# Mutating a nanobody against a Vibrio DUF2004 protein

Our target was a DUF2004 domain-containing protein from Vibrio.

Target sequence: MKSVIDETFGEMTYKYAWQKHANAFLWGNEYQLRISASDLDEEGISRMQRQTYQQYWSNLDGILVDNEVMLLKYLRDNLGAAIDDSTKVDSLLVPTTFLIQQTGDWGILFDSVLEAEHGVVLYFENNTFKVGLQGDFL

Starting nanobody, numbered sequentially along the chain: QVQLQESGGGLVQAGGSLRLSCVASGRLDSGWWSVWFRQAPGKERKFVAAIRGEEIIYAESVKGRFTISRDNAKNTVHLQMNSLKPEDTAVYYCHSVFLRIREGYWGKGTQVTVSS

Folding the sequences together gives this model.
Amino acid sequence: MKSVIDETFGEMTYKYAWQKHANAFLWGNEYQLRISASDLDEEGISRMQRQTYQQYWSNLDGILVDNEVMLLKYLRDNLGAAIDDSTKVDSLLVPTTFLIQQTGDWGILFDSVLEAEHGVVLYFENNTFKVGLQGDFL
Amino acid sequence: QVQLQESGGGLVQAGGSLRLSCVASGRLDSGWWSVWFRQAPGKERKFVAAIRGEEIIYAESVKGRFTISRDNAKNTVHLQMNSLKPEDTAVYYCHSVFLRIREGYWGKGTQVTVSS
């Protein structure tokens, strides 16, 4: 198993992607997240991945708070749940992974009460946030 | 490891009722969601209803017709299904999950068939 000390990410190990774990406070809770920089062709961590990590990692809570309505809308409209905007999203979703593609596009992957097979993702692509199943982003 | 066993499925005419039960082999306390999913032939598995303590969520398609409940003394979750429609025909799966520790279990499913 390969390991490197990256100038931006610090110590990373390779298993289909460069990975490490770190704790984050999100929605008033502490979670251990996997930080994953994809690298299927083994070209190494890209400049765009480093920029994305520097720009967004420390502000994931703000991003999740700002997108709670979109997450709830996805659960309601796409997964069919009879919920409204007052529903506590952290009771239904657990963030597990901060994933950054070689291009710098990125997402937060979730386990969900309402979708047990495919996983839910909030992702940033083409300067916009979207919610979908993990296969929509990966 | 917890094992889940569903019961109560069967054949029923449209407009009828069935009561599903899911018995867990171990105690699943207040952090656990108990969830019903269903899967029609050739379709993806879909959310039906979930309960955790006093928190209850239904799929819009079953709200008002189905009632989820939990008997903690018997470690059993029930799904009362009223006003059944042919569209409710599916295999119904019990799922128990504690998201924060990423632990979950599935039952084997019970068939519900609603004839017109």

Every structure and effect on binding here was computed rather than measured, so take each as an informed guess.

## 1. Trp33Ser/Ala59Phe

We begin with the binder's Trp33, in CDR1, which hydrogen-bonded to the backbone of target Ser91 and rested against target Leu92 and Val113. Ala59, in CDR2, grazed target Gly80 to Ala82. Following Trp33Ser/Ala59Phe, the binder was predicted to bind far less tightly. It could not be placed reliably on the target. Serine may have left a cavity, or phenylalanine may have crowded the target loop.

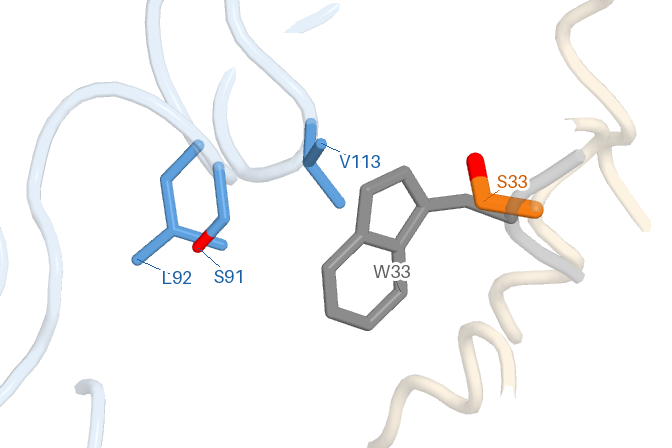
Trp33Ser overlaid on the earlier pose, with the old side chain gray, the new one orange, and target Ser91, Leu92 and Val113 blue. The close-ups each come from a single predicted structure, whose polar contacts are dashed; only those that persist from model to model count as bonds in the text.

## 2. Leu99Val/Arg100Phe

Now to CDR3, where Leu99 nestled against target Val94 and Asp111 to Val113, while Arg100 lay against target Tyr31 and Val94. The Leu99Val/Arg100Phe substitutions sharply reduced predicted affinity. No trustworthy complex emerged. Both replacements were hydrophobic, which suggests that shape and reach mattered as well as greasiness.

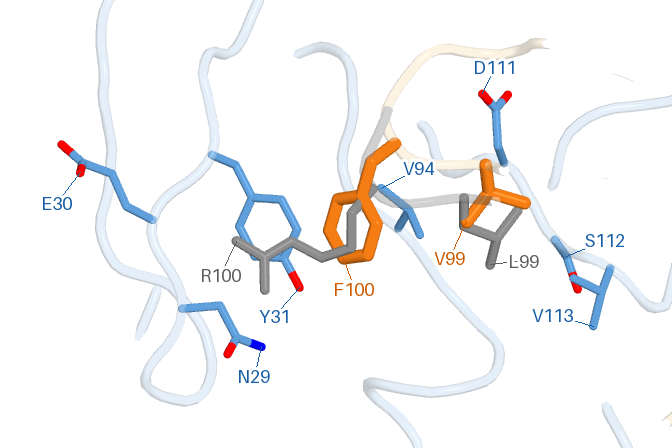
Leu99Val/Arg100Phe near target Tyr31, Val94 and Val113.

## 3. Tyr58His/Leu99Val/Arg102Gly

Alongside Leu99, this design changed CDR2's Tyr58, whose backbone hydrogen-bonded to that of target Ala82, and CDR3's Arg102, which formed a salt bridge with target Asp111. Once these mutations were introduced, the modelled binder became much weaker. Its position was uncertain. Glycine removed the positive charge and may have loosened the loop, but we cannot apportion the blame.

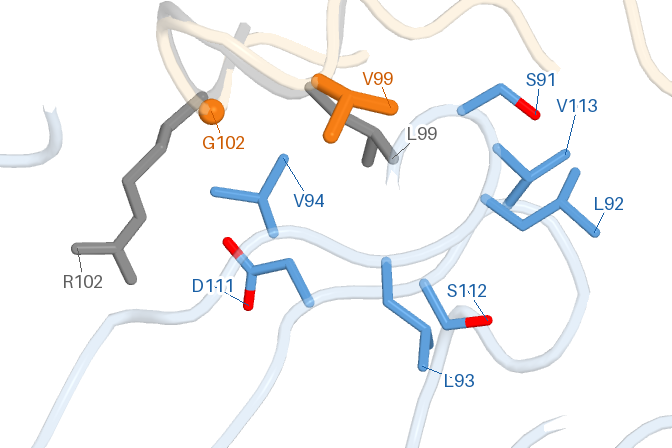
Leu99Val/Arg102Gly overlaid on the earlier pose, near target Val94 and Asp111.

## 4. Val35Arg/Arg100Thr

Val35, in CDR1, just brushed target Val113, and Arg100 leaned on target Tyr31 and Val94. For Val35Arg/Arg100Thr, the predicted outcome was a large loss of affinity. The new contacts could not be read with confidence. A long, charged arginine probably suited the nonpolar spot poorly, while threonine lacked the old reach at 100.

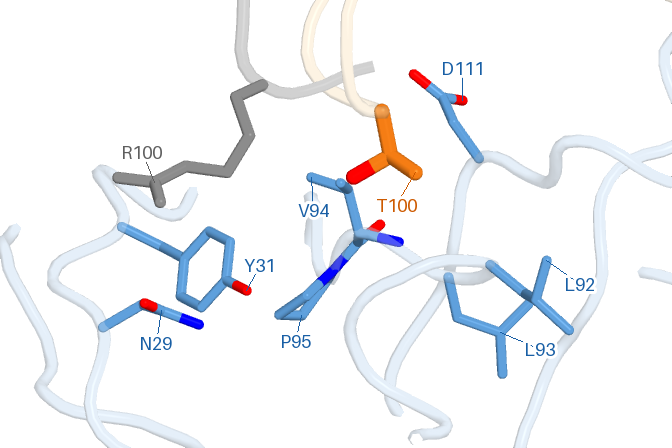
Arg100Thr overlaid on the earlier pose, near target Tyr31 and Val94.

## 5. Val35Ile/Tyr58Leu/Leu99Glu

Recall that Val35 and Leu99 both lay by target Val113, and Tyr58 paired with target Ala82. Following Val35Ile/Tyr58Leu/Leu99Glu, the binder was expected to hold much less tightly. It found no dependable orientation. One plausible cost was pressing glutamate's negative charge against the target's valines, close to its acidic Asp111.

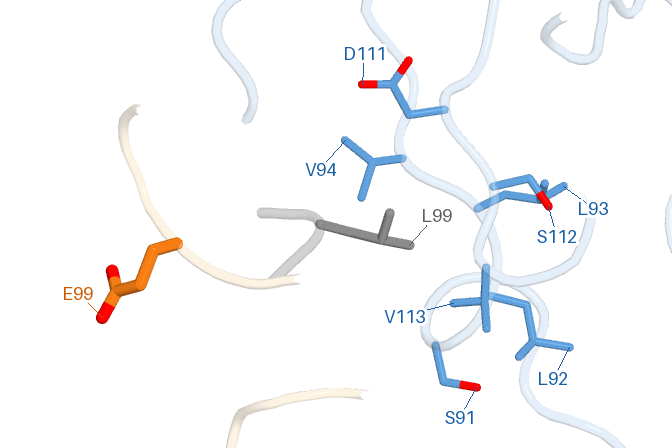
Leu99Glu overlaid on the earlier pose, near target Val94, Asp111 and Val113.

## 6. Arg52Asn/Ile57Glu/Arg100Asn

In CDR2, Arg52 skimmed target Ser91, and Ile57 sat against target Ile83 and Leu92. Arg100 touched target Tyr31 and Val94. Together, the substitutions greatly reduced computed affinity. The binding geometry was left unresolved. Glutamate at 57 and asparagine at 100 probably gave up useful nonpolar packing.

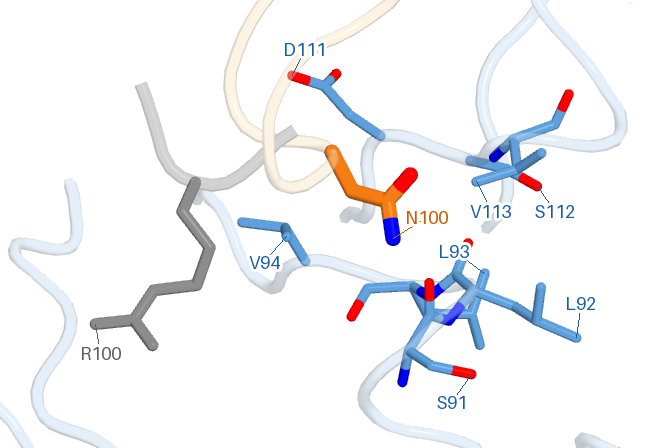
Arg100Asn overlaid on the earlier pose, near target Val94 and Asp111.

## 7. Ile57Val/Arg102Tyr

Here the mutations trimmed Ile57, beside target Ile83 and Leu92, and replaced Arg102, the partner of target Asp111. Once they were introduced, the design became a weaker predicted binder. Val57 only grazed the target, and Tyr102 lay against target Asp111 without a salt bridge. Elsewhere, Val35 settled onto target Val113 and Glu55 hydrogen-bonded to target Ser91, apparently too little to compensate.

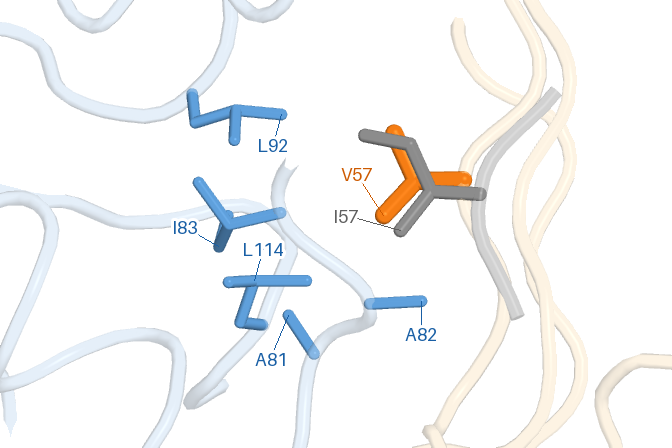
Ile57Val near target Ala82, Ile83 and Leu92.

## 8. Tyr58Trp/Arg102Gln

Tyr58 supplied the backbone bond to target Ala82, and Arg102 the charge opposite target Asp111. For Tyr58Trp/Arg102Gln, the prediction was a steep loss of affinity. No convincing bound arrangement appeared. Neutral glutamine could not preserve the salt bridge, and the larger ring may have disturbed the backbone pairing.

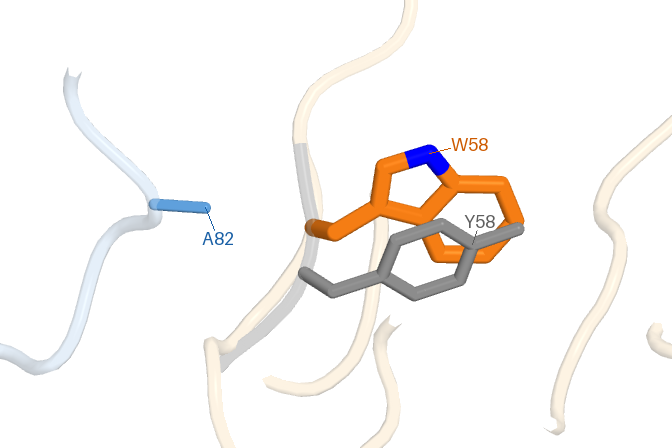
Tyr58Trp beside target Ala82.

## 9. Ile57Trp/Phe98Asn

Ile57, as we saw, met target Ile83 and Leu92, whereas Phe98 in CDR3 had no lasting target contact. Following Ile57Trp/Phe98Asn, the binder was predicted to bind more tightly, and it replaced the starting design as the running best.

Trp57 kept isoleucine's partners and also reached target Thr87 and Ser91. Val35 closed onto target Val113, although Trp33 lost its packing with target Leu92, and Leu99 with target Asp111 and Val113. The broad indole ring offers a plausible explanation, but Asn98 could have helped indirectly.

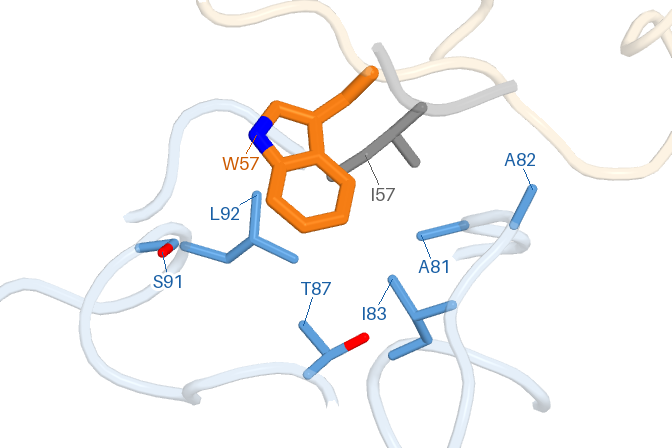
Ile57Trp near target Ile83, Thr87, Ser91 and Leu92.

## 10. Asp29Ser/Trp32Tyr

Neither of these CDR1 residues touched the target consistently. The Asp29Ser/Trp32Tyr substitutions reduced predicted affinity relative to the new running best. Their replacements made no steady contact either, so the contacts leave this result unexplained.

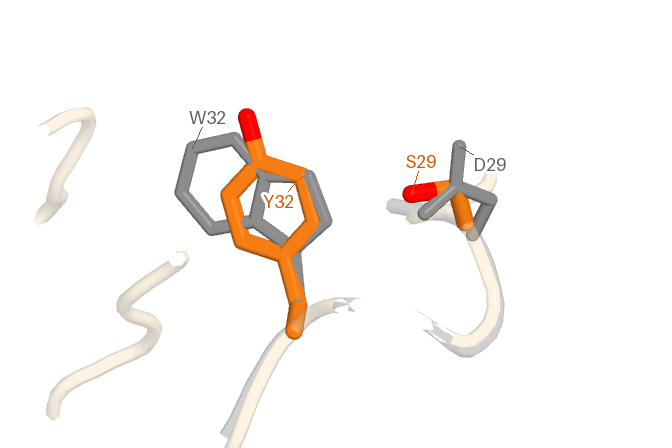
Asp29Ser/Trp32Tyr, with no target residue near enough to draw.

## 11. Tyr58Trp/Ala59Tyr

Back in CDR2, Tyr58 was bonded to target Ala82, and Ala59 lightly touched the same loop. Once both were enlarged, the modelled binder became far weaker. Tyr59 pressed against target Gly80, while Trp58 lost the backbone hydrogen bond. The added bulk may have pushed the two backbones apart.

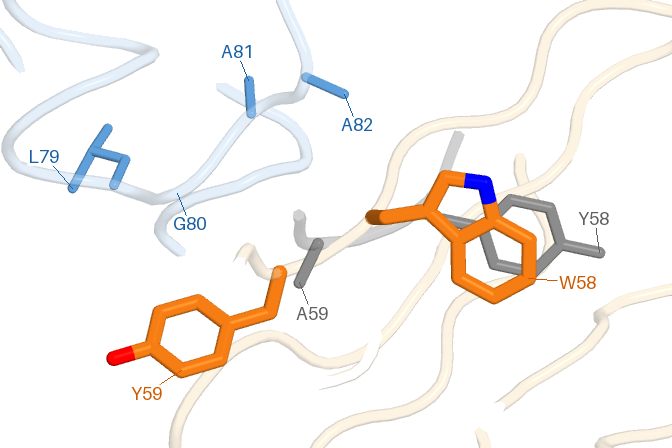
Tyr58Trp/Ala59Tyr along target Leu79 to Ala82.

## 12. Tyr58Trp/Ala59Arg/Leu99Pro

This design changed the same pair beside target Ala82, plus Leu99, now resting on target Val94 and Ser112. The predicted outcome was a large loss of affinity.

This time Trp58 kept the backbone bond, Arg59 hydrogen-bonded to the backbone of target Leu79, and Pro99 touched target Val94 and Val113. Among other shifts, Val35 lost its packing with target Val113, and Lys63 with target Ala82. The binder's Glu44 bonded to target His118 but approached the like-charged target Glu117. Proline may have reshaped CDR3 and shifted the whole fit.

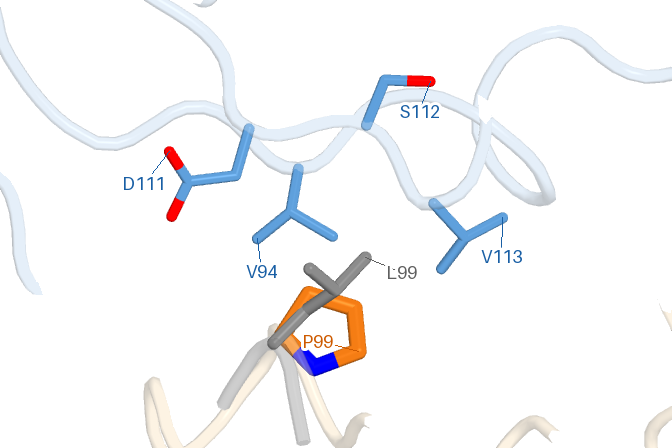
Leu99Pro near target Val94, Ser112 and Val113.

## 13. Trp33Phe/Leu99Val/Arg102Asn

In the running best, Trp33 touched target Val113, and Leu99 target Val94 and Ser112. Arg102 paired with target Asp111, despite the nearby positive target Arg34. Following these mutations, binding was expected to be far looser. The complex was too uncertain to interpret. Each side chain had shrunk, so lost packing and lost charge pairing could both have contributed.

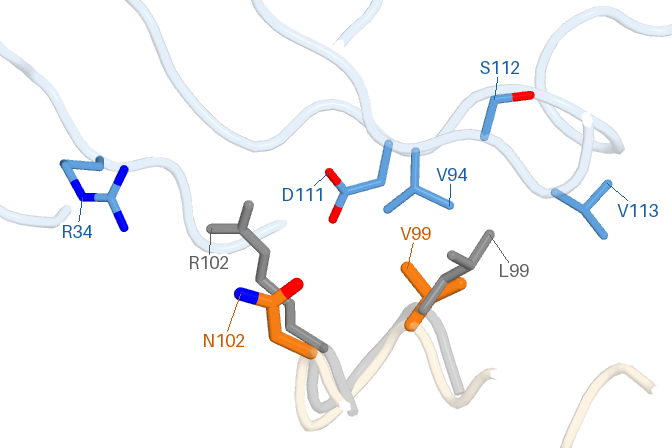
Leu99Val/Arg102Asn overlaid on the earlier pose, near target Arg34, Val94 and Asp111.

## 14. Val35Ile/Glu55Ile/Leu99Tyr

Val35 sat against target Val113, CDR2's Glu55 brushed target Ser91, and Leu99 met target Val94 and Ser112. The Val35Ile/Glu55Ile/Leu99Tyr substitutions severely reduced modelled affinity. No reliable placement was found. The larger side chains at 35 and 99 may have overfilled a snug patch.

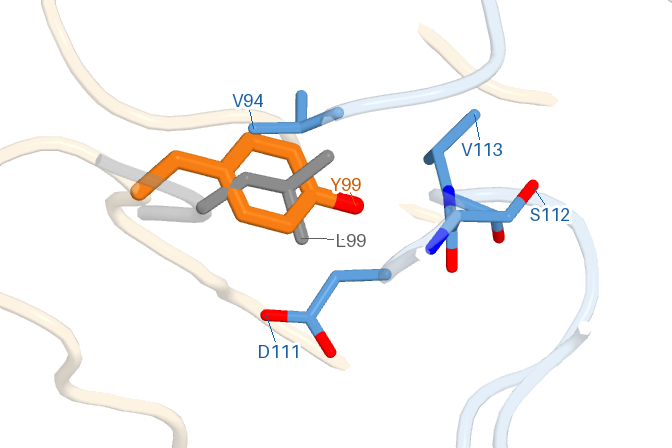
Leu99Tyr overlaid on the earlier pose, near target Val94 and Ser112.

## 15. Glu55Ser/Leu99Ser

Next, serine replaced both Glu55, at the fringe of target Ser91, and Leu99, against target Val94 and Ser112. Once these mutations were in, the design became a much weaker predicted binder. Its docking was unclear. Small, polar serine probably could not supply leucine's hydrophobic contact.

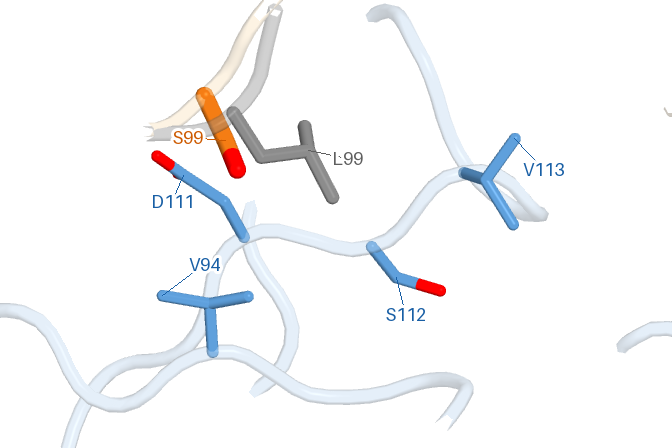
Leu99Ser overlaid on the earlier pose, near target Val94 and Ser112.

## 16. Asp29Ser/Trp57Gln/Gly104Asp

Trp57 covered target Ile83, Thr87, Ser91 and Leu92, while Asp29 and CDR3's Gly104 had no persistent target partners. For Asp29Ser/Trp57Gln/Gly104Asp, the predicted outcome was a gain of affinity, making this the running best.

Gln57 still touched target Leu92 and added a hydrogen bond to the backbone of target Ala82. Lys63 gained a salt bridge with target Asp84, and Leu99 regained target Val113, though Phe37 slipped off target Ala116. Glutamine may have suited this spot because it combines reach with an amide that, unlike glutamate, can donate a hydrogen bond. Ser29 and Asp104 made no steady contact, but we cannot exclude their contribution.

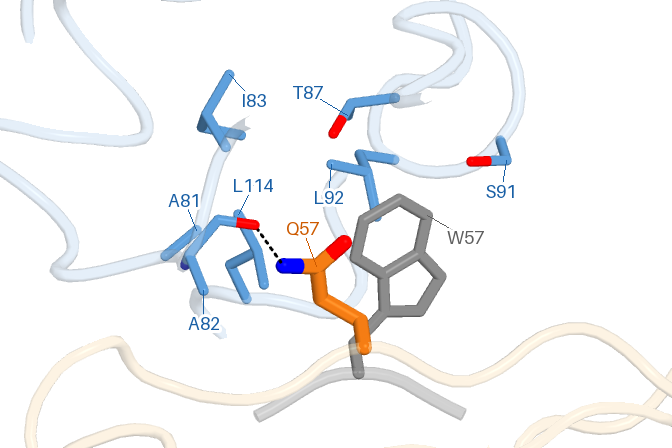
Trp57Gln near target Ala82, Ile83 and Leu92.

## What the predictions favor

The best overall was design 16, predicted to bind far better than the start and differing from it by Asp29Ser/Ile57Gln/Phe98Asn/Gly104Asp.

Final sequence: QVQLQESGGGLVQAGGSLRLSCVASGRLSSGWWSVWFRQAPGKERKFVAAIRGEEIQYAESVKGRFTISRDNAKNTVHLQMNSLKPEDTAVYYCHSVNLRIREDYWGKGTQVTVSS

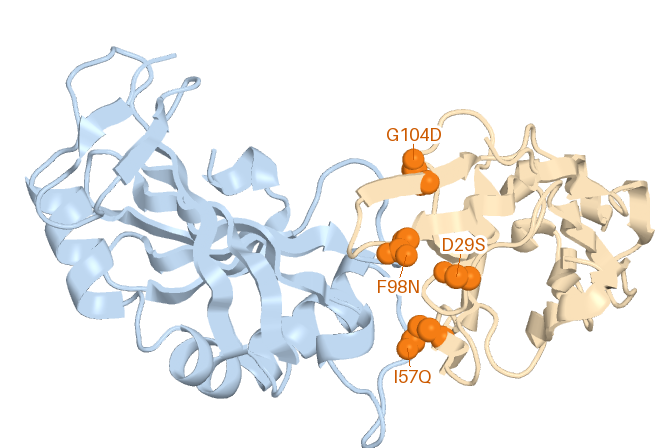
The final complex, with the target pale blue, the binder pale orange and side chains that differ from the start as orange spheres.

So what should you take away? Mutations always came in groups, so the lessons for single positions are inferences.

First, the predictions favor well-fitted hydrophobic side chains: the binder's Trp33, Val35 and Leu99 around target Val113, and its framework Phe37, Phe47 and Trp106 against target Leu114 and Ala116. Second, they favor backbone pairing from Tyr58 and Glu60 to target Ala82 and Gly80, with a small alanine at 59. Third, they favor long, basic residues: Arg102 opposite target Asp111, Lys63 opposite target Asp84, and Arg100 along target Tyr31. Binder position 57 offered room for improvement, apparently with an uncharged side chain long enough to add packing or a hydrogen bond.

They argue against bulk at binder position 59, and against replacing Trp33, Tyr58, Leu99, Arg100 or Arg102. Leu99 is the most persistent warning: every design that changed it, whether to something smaller, larger, charged or rigid, was predicted to bind far more weakly.